# Recognizing a phenylalanine and its neighbouring loop: a minibinder for ABC-three component system middle component 2

A phenylalanine sits on a helix near the N terminus of the bacterial protein ABC-three component system middle component 2. Close by, a short loop presents an asparagine and several backbone groups available for hydrogen bonding. This surface is the target of a 92-residue minibinder.

Target sequence: MNNNGLFNSLFEMELRTLLLLSVDVKNPYAIERIVALDFISCYAADFSLPHGNLHGENNYKYGEISNRRLLVQQAVKALVLKGLVNVVIGRGYLFSISEQGKMFIKKLENTYAKDYKTIAKAAVKKYRKDSDEEVLALIQYFSLKSLKG

Starting binder sequence: MLTDIEIKERQIENAEELIENPEEIPSDPIERLNALIDALGPSFAALFLSQPANSRLFDLESEDEAAFREAAVEALEERVEELEEEIEELEA

Modelled complex:
């Protein structure tokens, strides 16, 4: 059965966003960086990371980027309202995991969460020196490449 | 990192354990979430838990827990059939 939309439920995005923020607790992220690193973490093989694509082979993955941004915005808002994510105000809104969020993530011990965390650590490390704009540009480049192919 | 087939095979194993022992589906919300994600996958666990009847069962009386477990077993059985078909297609 086709399940292309199932990986992008609000509930799933809240979990992945919290997991992503949990692997880099010292560096608050803008929405754009969360979107980019989450996408890279889900489809890591496409970005030459040592892990497979966590969401499997999805021929339409690059077509969902704009919907993913909206969903990330909704997920971050929900996480802030629940006290699991902190807002840091600077040039814009930045987000980091709260102490309550860290406590929640420690209990999330299913295989998917463990795999996501491992991949997200690799993605954060690989793109640590890239700006938010640079990482988004990479994803947009691969999106355009997939349309031509 | 697990292959697509290995992920599905693990989900089948976890699902079959819960089907055979429904009382082992945890009552604690977080432990329940972990077990359902491991057996159904994150997407199907989210879908199952988002159903109004099923989401209300987390905080209900013991007989409502039995109804929840019965619904969960039905979802798990359906998922196993889907996973077995998916593995067969991947191996073809």
């Amino acid at each position: 059965m086709n399940n292309n939309g199932l990986f992008n439920s609000l509930f799933e995005m809240e979990l992945r966003t919290l997991l992503l923020l949990s692997v880099d607790v010292k560096n608050p992220y803008a929405i754009e960086r969360i979107v980019a690193l989450d996408f890279i973490s889900c489809y890591a093989a496409d970005f030459s990371l040592p892990h497979g694509n966590l969401h499997g082979e999805n021929n339409y993955k690059y077509g969902e980027i704009s919907n993913r941004r909206l969903l990330v915005q909704q997920a971050v808002k929900a996480l802030v309202l629940k006290g699991l994510v902190n807002v840091v105000i600077g040039r814009g809104y930045l987000f980091s995991i709260s102490e309550q969020g860290k406590m929640f993530i420690k209990k999330l011990e299913n295989t998917y969460a463990k795999d996501y965390k491992t991949i997200a650590k690799a993605a954060v490390k690989k793109y640590r020196k890239d700006s938010d704009e640079e990482v988004l540009a990479l994803i947009q480049y691969f999106s355009l490449k997939s349309l031509k192919g | 990192m697990l292959t697509d087939i290995e992920i599905k095979e693990r989900q089948i194993e976890n699902a079959e354990e819960l089907i055979e022992n429904p009382e082992e589906i945890p009552s604690d919300p977080i432990e329940r979430l972990n077990a359902l994600i491991d057996a159904l996958g994150p997407s199907f666990a989210a879908l199952f838990l988002s159903q109004p009847a099923n989401s209300r069962l987390f905080d209900l009386e013991s007989e409502d827990e039995a109804a929840f477990r019965e619904a969960a077993v039905e979802a798990l059985e359906e998922r196993v059939e889907e996973l077995e078909e998916e593995i067969e297609e991947l191996e073809a």

All structures and binding effects here are model predictions, and experiments might show otherwise.

In the starting complex, binder L33 (helix 2) and A46 (helix 3) rest against the phenylalanine, target F11. Binder N34, I37 and D38 gather around the asparagine, target N110. Binder I30 meets target F104 and K107, P42 meets target Y112, and S43 hydrogen-bonds to target E12.

Substitutions are always in the binder. Each mutant is made from, and compared with, the baseline: the best design up to that point.

## 1. L33I + F44I + A46L

Predicted binding after L33I + F44I + A46L is sharply reduced. In the baseline, L33 touches target F11 and L108, A46 touches F11, and F44 has no persistent partner. The mutant cannot be placed reliably on the target. Reshaping two neighbours of F11 may spoil the fit around its ring, but no single substitution can be blamed.

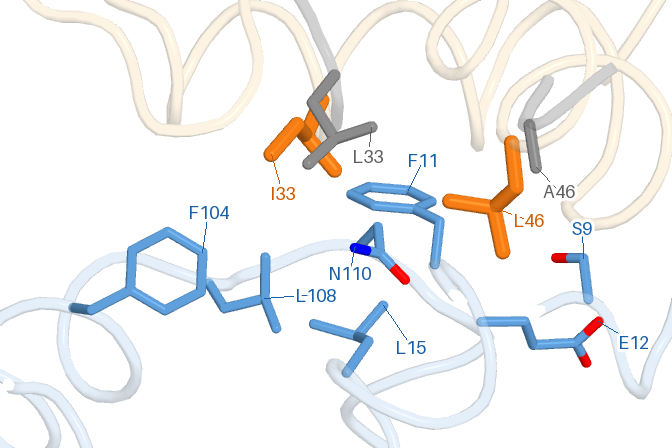
A46L and L33I near target F11 and L108, with old side chains in gray, new ones in orange and target residues in blue. Dashes in these pictures mark polar contacts in a single prediction; a bond that most other predictions lack is treated as absent in the text.

## 2. I37Q

The I37Q form is predicted to perform far worse than the baseline. I37, on helix 2, lies against target N110, and with glutamine no dependable binding mode emerges. Although N110 is polar, hydrophobic target residues such as F11 and L108 lie nearby, so an amide here may shed its water without adequate compensation.

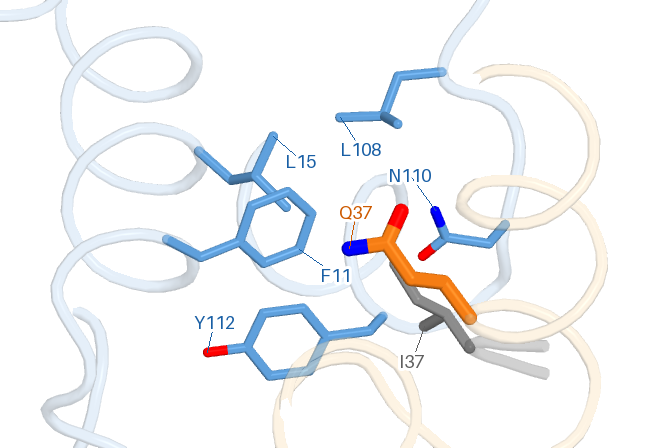
I37Q laid onto the earlier pose, near target F11, L108, N110 and Y112.

## 3. M1R

With M1R, the binder's computed affinity falls. The terminal methionine leans on target H51 and G52, whereas the arginine mutant has no well-defined placement. A flexible nonpolar side chain may suit this spot better than a positive one, though so small a contact hardly explains the result.

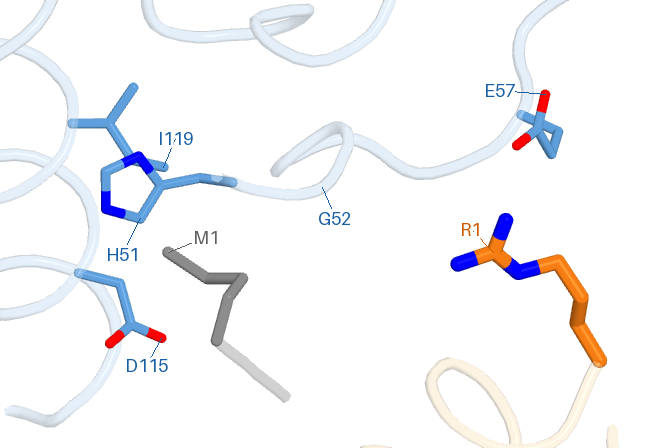
M1R laid onto the earlier pose, near target H51 and G52.

## 4. N34D

The N34D mutant does worse than the baseline in the prediction. N34 hydrogen-bonds to the backbone of target K107, E109 and N110, and to the N110 side chain. Aspartate keeps the bonds to E109 and N110 but loses the one to K107; the binder moves, and its D28 forms a salt bridge with K107. An amide can donate a hydrogen bond and a carboxylate cannot, so the likely cost is a negative charge facing backbone oxygens.

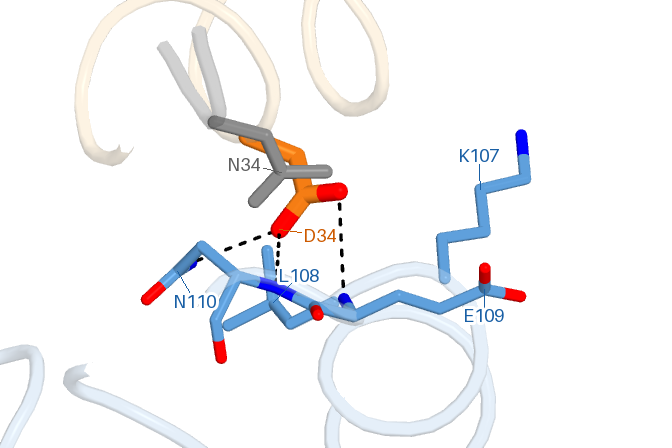
N34D beside the target segment from K107 to N110.

## 5. L2I

Carrying L2I, the binder is expected to associate about as readily as the baseline. L2, in the N-terminal loop, has no lasting contact, and isoleucine only grazes target G52 and D115. Exchanging isomers at the fringe probably buries little extra surface, and the baseline stands.

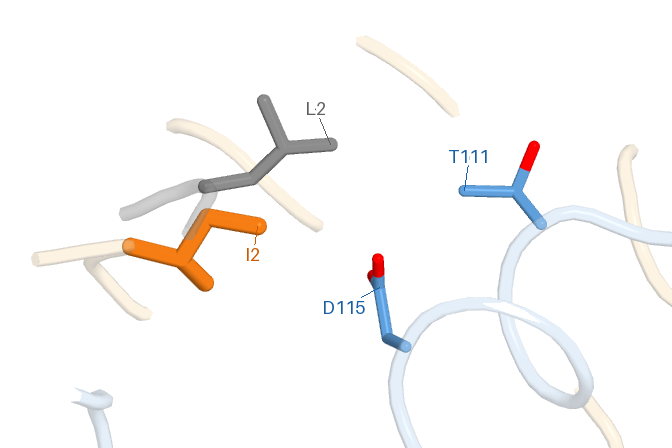
L2I near target T111 and D115.

## 6. M1P + F44W + A46R

If M1P + F44W + A46R is applied, predicted binding drops steeply. M1 had touched target H51 and G52, A46 had touched target F11, and F44 had no regular contact; the mutant yields no trustworthy complex. A long, charged arginine in alanine's place beside F11 is a plausible cause, but the substitutions are not separated.

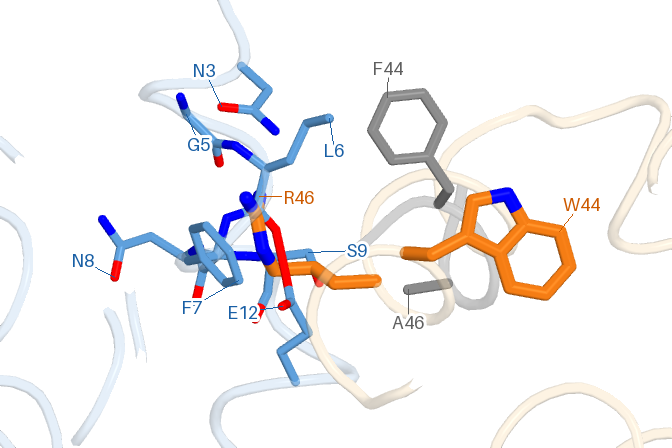
A46R and F44W laid onto the earlier pose, near target L6, F7, S9 and E12.

## 7. D38E

Modelled binding after D38E is reduced. D38, on helix 2, touches target N110 and hydrogen-bonds to both the backbone and side chain of target T111. Glutamate preserves these interactions and also leans on T111, while binder M1 loses target H51. With the local chemistry intact, the contacts offer little explanation for the decline.

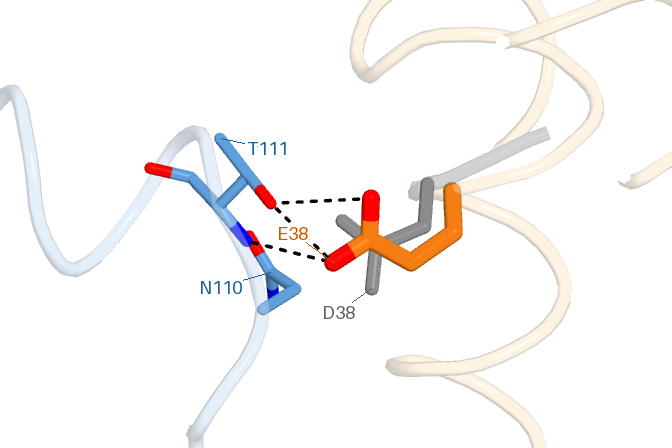
D38E beside target N110 and T111.

## 8. P52Q

The P52Q form is predicted to perform far better than the baseline. Neither residue at this position, the end of helix 3, holds a contact with the target, yet the binder settles into a different pose. Proline restricts the backbone and lacks an amide hydrogen, so replacing it may let the helix end and the following loop adopt a more suitable shape. P52Q joins the baseline.

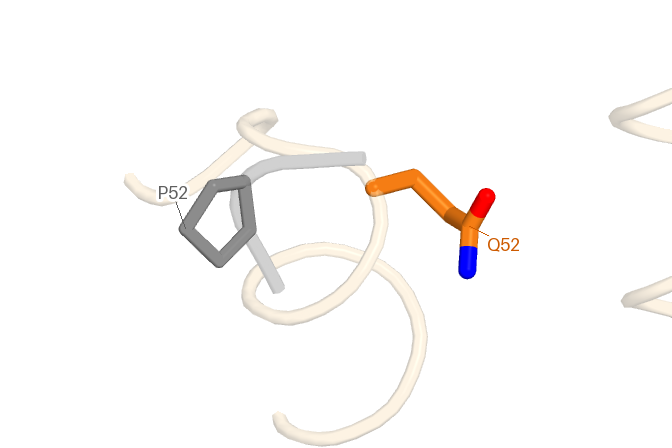
P52Q with the old binder laid onto the new pose, and no target residue close enough to draw.

## 9. A53G

With A53G, computed affinity rises. Position 53 begins the loop after helix 3, and neither alanine nor glycine engages the target, so contacts do not account for the gain. Glycine can take backbone angles unfavorable to other residues and may ease the turn out of the helix. The baseline now carries P52Q + A53G.

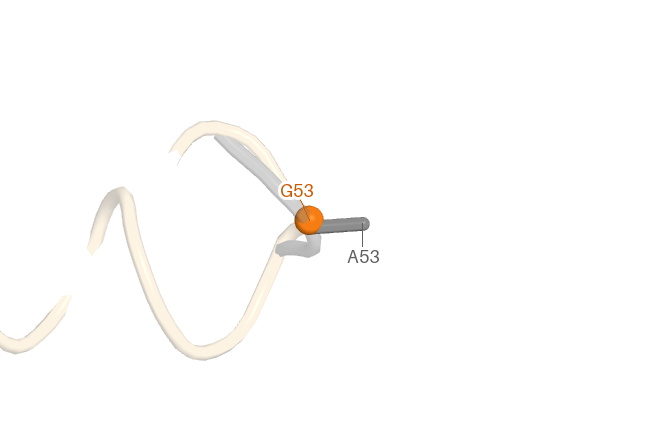
A53G, with no target residue close enough to draw.

## 10. D38E

On this new background, the D38E mutant is predicted to be on a par with the baseline. Glutamate again keeps the hydrogen bonds to target T111. Binder F44 gains contact with target L6, while N34 loses its bond to the target N110 backbone. Either acid can evidently reach T111, but the longer one shows no advantage in either setting, and aspartate stays.

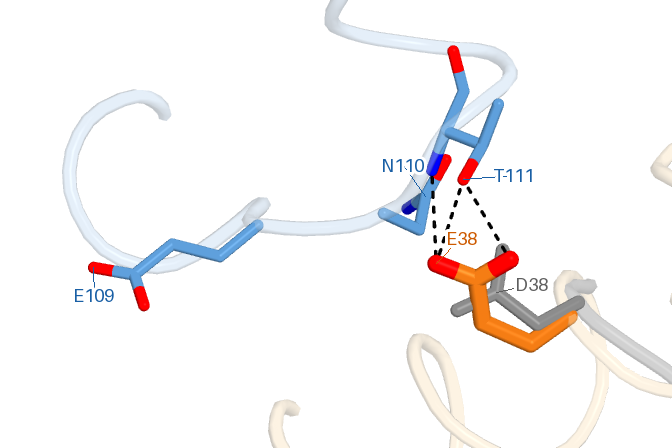
D38E near target E109, N110 and T111.

## 11. L33V + P42V + A46M

Carrying L33V + P42V + A46M, the binder is expected to associate far less readily. L33 sat against target F11, but the shorter valine only brushes F11 and L108. Position 42 keeps target Y112 and trades F7 for E12, while M46 retains alanine's partners, F11 and E12. Binder L47 gains target L6, and N34 loses its bond to the N110 backbone. A poorer fit around F11 is a reasonable inference, though the individual effects are unknown.

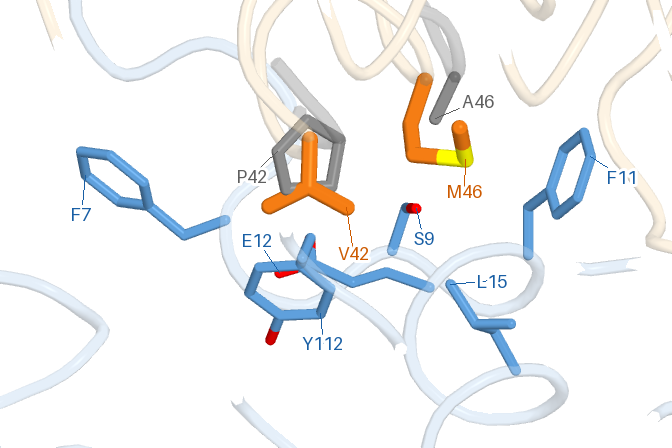
A46M and P42V near target F7, F11, E12 and Y112.

## 12. S43W

If S43W is applied, predicted binding goes down. In the current baseline, S43 on helix 3 nestles against target L6 and F7 and hydrogen-bonds to E12 and the F7 backbone. Tryptophan merely rests against E12, and binder F58 loses target L84. The position appears to suit a small hydroxyl, whose bonds a bulky ring does not replace.

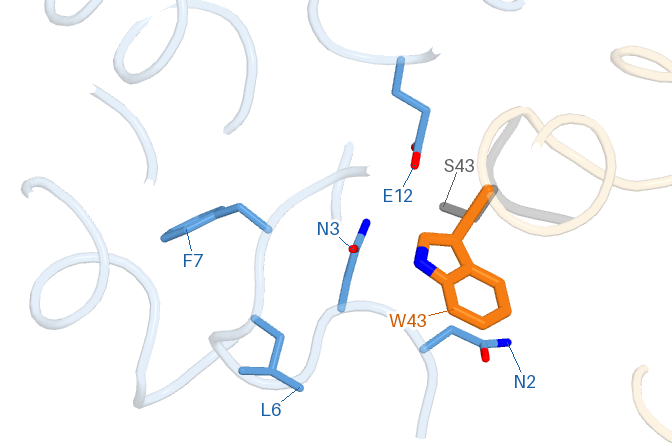
S43W near target L6, F7 and E12.

## 13. N34G

Modelled binding after N34G is essentially unchanged. Asparagine's network with the target loop gives way to a hydrogen bond from the glycine backbone to target N110, and binder I37 loses N110. In exchange, binder I30 and L33 reach target L108, and D28 pairs with target K107. These gains may offset the loss. Set beside N34D, this suggests that removing the amide costs less than replacing it with a charge. N34 is retained.

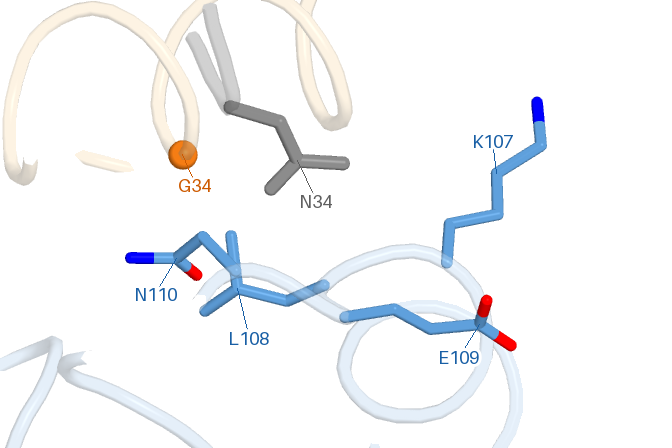
N34G beside target K107, L108, E109 and N110.

## 14. I30F

The I30F form is predicted to perform on a par with the baseline. Both side chains reach from helix 2 to target F104 and K107. Elsewhere, binder F44 gains target L6 and F58 loses target L84. This patch seems to accept aliphatic or aromatic carbon without rewarding extra size, and I30 remains.

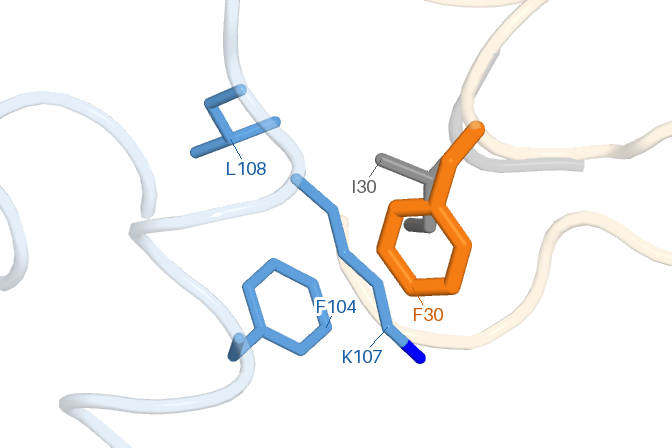
I30F near target F104, K107 and L108.

## 15. L49E

With L49E, computed affinity falls heavily. L49, on helix 3, lies against target F11 in the current baseline, and the glutamate mutant finds no reliable position on the target. The substitution probably removes hydrophobic cover from the ring while bringing a negative charge near target E12.

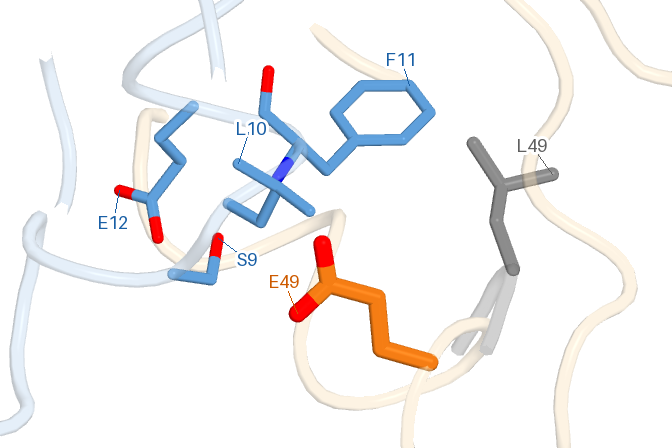
L49E laid onto the earlier pose, near target L10, F11 and E12.

## 16. L33I

The L33I mutant matches the baseline in the prediction and is not kept. Isoleucine maintains leucine's contact with target F11 and adds L108. Binder D59 gains a salt bridge to target K82, while N34 loses its bond to the N110 backbone and F58 loses target L79 and L84. This tolerance casts suspicion on F44I or A46L in mutant 1, although the background differs.

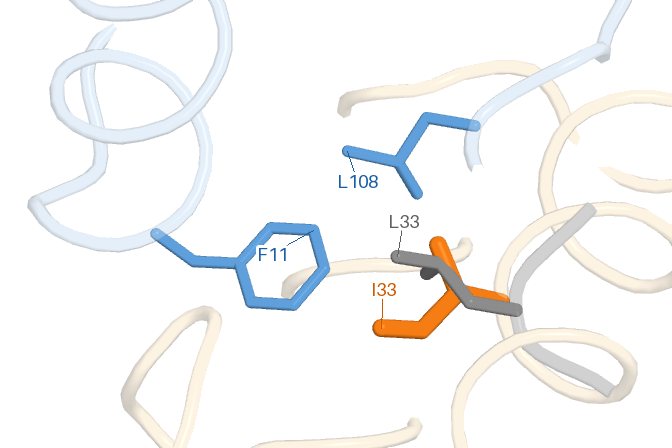
L33I beside target F11 and L108.

## 17. M1E

Carrying M1E, the binder is expected to associate as readily as the baseline. Methionine's contact with target H51 disappears with nothing in its place, and binder F58 loses target L84. The terminal contact thus seems dispensable here, so the earlier M1R result may reflect arginine itself or the older pose. M1 stays.

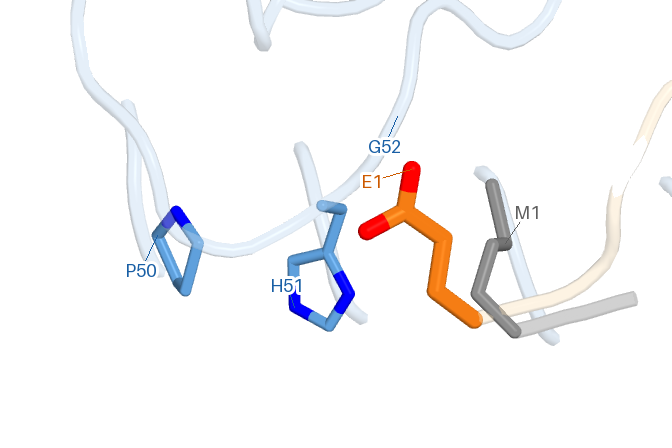
M1E near target P50, H51 and G52.

## 18. S50A + N54V + F58T

If S50A + N54V + F58T is applied, predicted binding goes up. Position 50, on helix 3, stays clear of the target, and loop position 54 only skims target F11 with either side chain. Further along the loop, F58 touched target E14, A78, L79, K82 and L84. Threonine keeps A78, L79 and K82 and adds a hydrogen bond from its backbone to K82. Binder R56 gains target E14, while M1 loses target H51. The smaller residue may let the loop seat more closely, but the credit belongs to the set, which is carried forward.

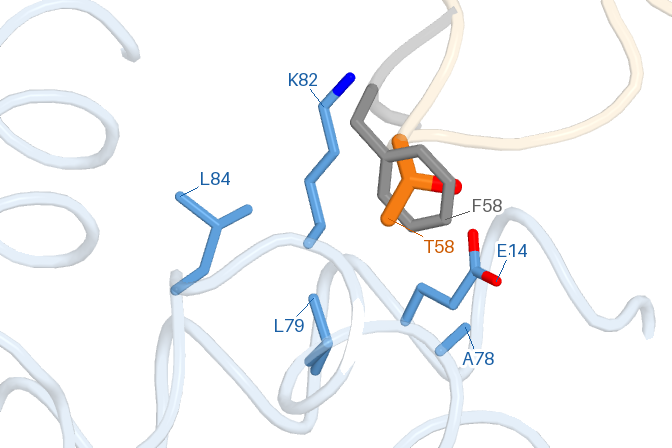
F58T near target E14, A78, L79, K82 and L84.

## What the target asks of a binder

The best design carries S50A + P52Q + A53G + N54V + F58T. It has a confidently modelled interface and is predicted to bind far better than the start.

Final binder sequence: MLTDIEIKERQIENAEELIENPEEIPSDPIERLNALIDALGPSFAALFLAQQGVSRLTDLESEDEAAFREAAVEALEERVEELEEEIEELEA

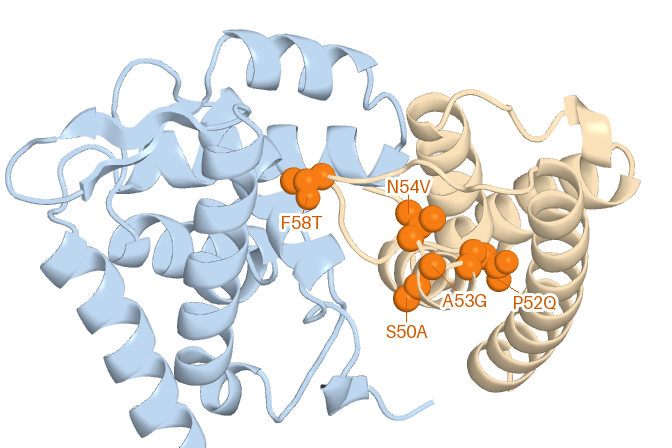
The final complex, with the target in pale blue, the binder in pale orange and side chains that differ from the start as orange spheres.

The predictions favor a nonpolar surround for target F11, supplied by binder L33, A46, L49, L57 and L60. Isoleucine can serve at 33, but an acid at 49 is best avoided. Every mutant that enlarges A46 fares poorly, though always alongside other substitutions.

Along target F104 to T111, they favor a hydrophobic residue at binder position 30, isoleucine over glutamine at 37, and asparagine or glycine over aspartate at 34. Aspartate at 38 is sufficient to hydrogen-bond with T111. On helix 3, P42 covers target Y112, and serine suits position 43 better than tryptophan, bonding to target E12 and the F7 backbone.

Beyond helix 3, binder R56 forms a salt bridge with target E14, L57 reaches target L15 and F104, and T58 meets target A78, L79 and K82. The binder's N terminus offers little to gain. The largest predicted improvement comes from a position that does not touch the target: glutamine in place of proline at 52, helped further by glycine at 53, probably by shaping the loop that delivers these contacts.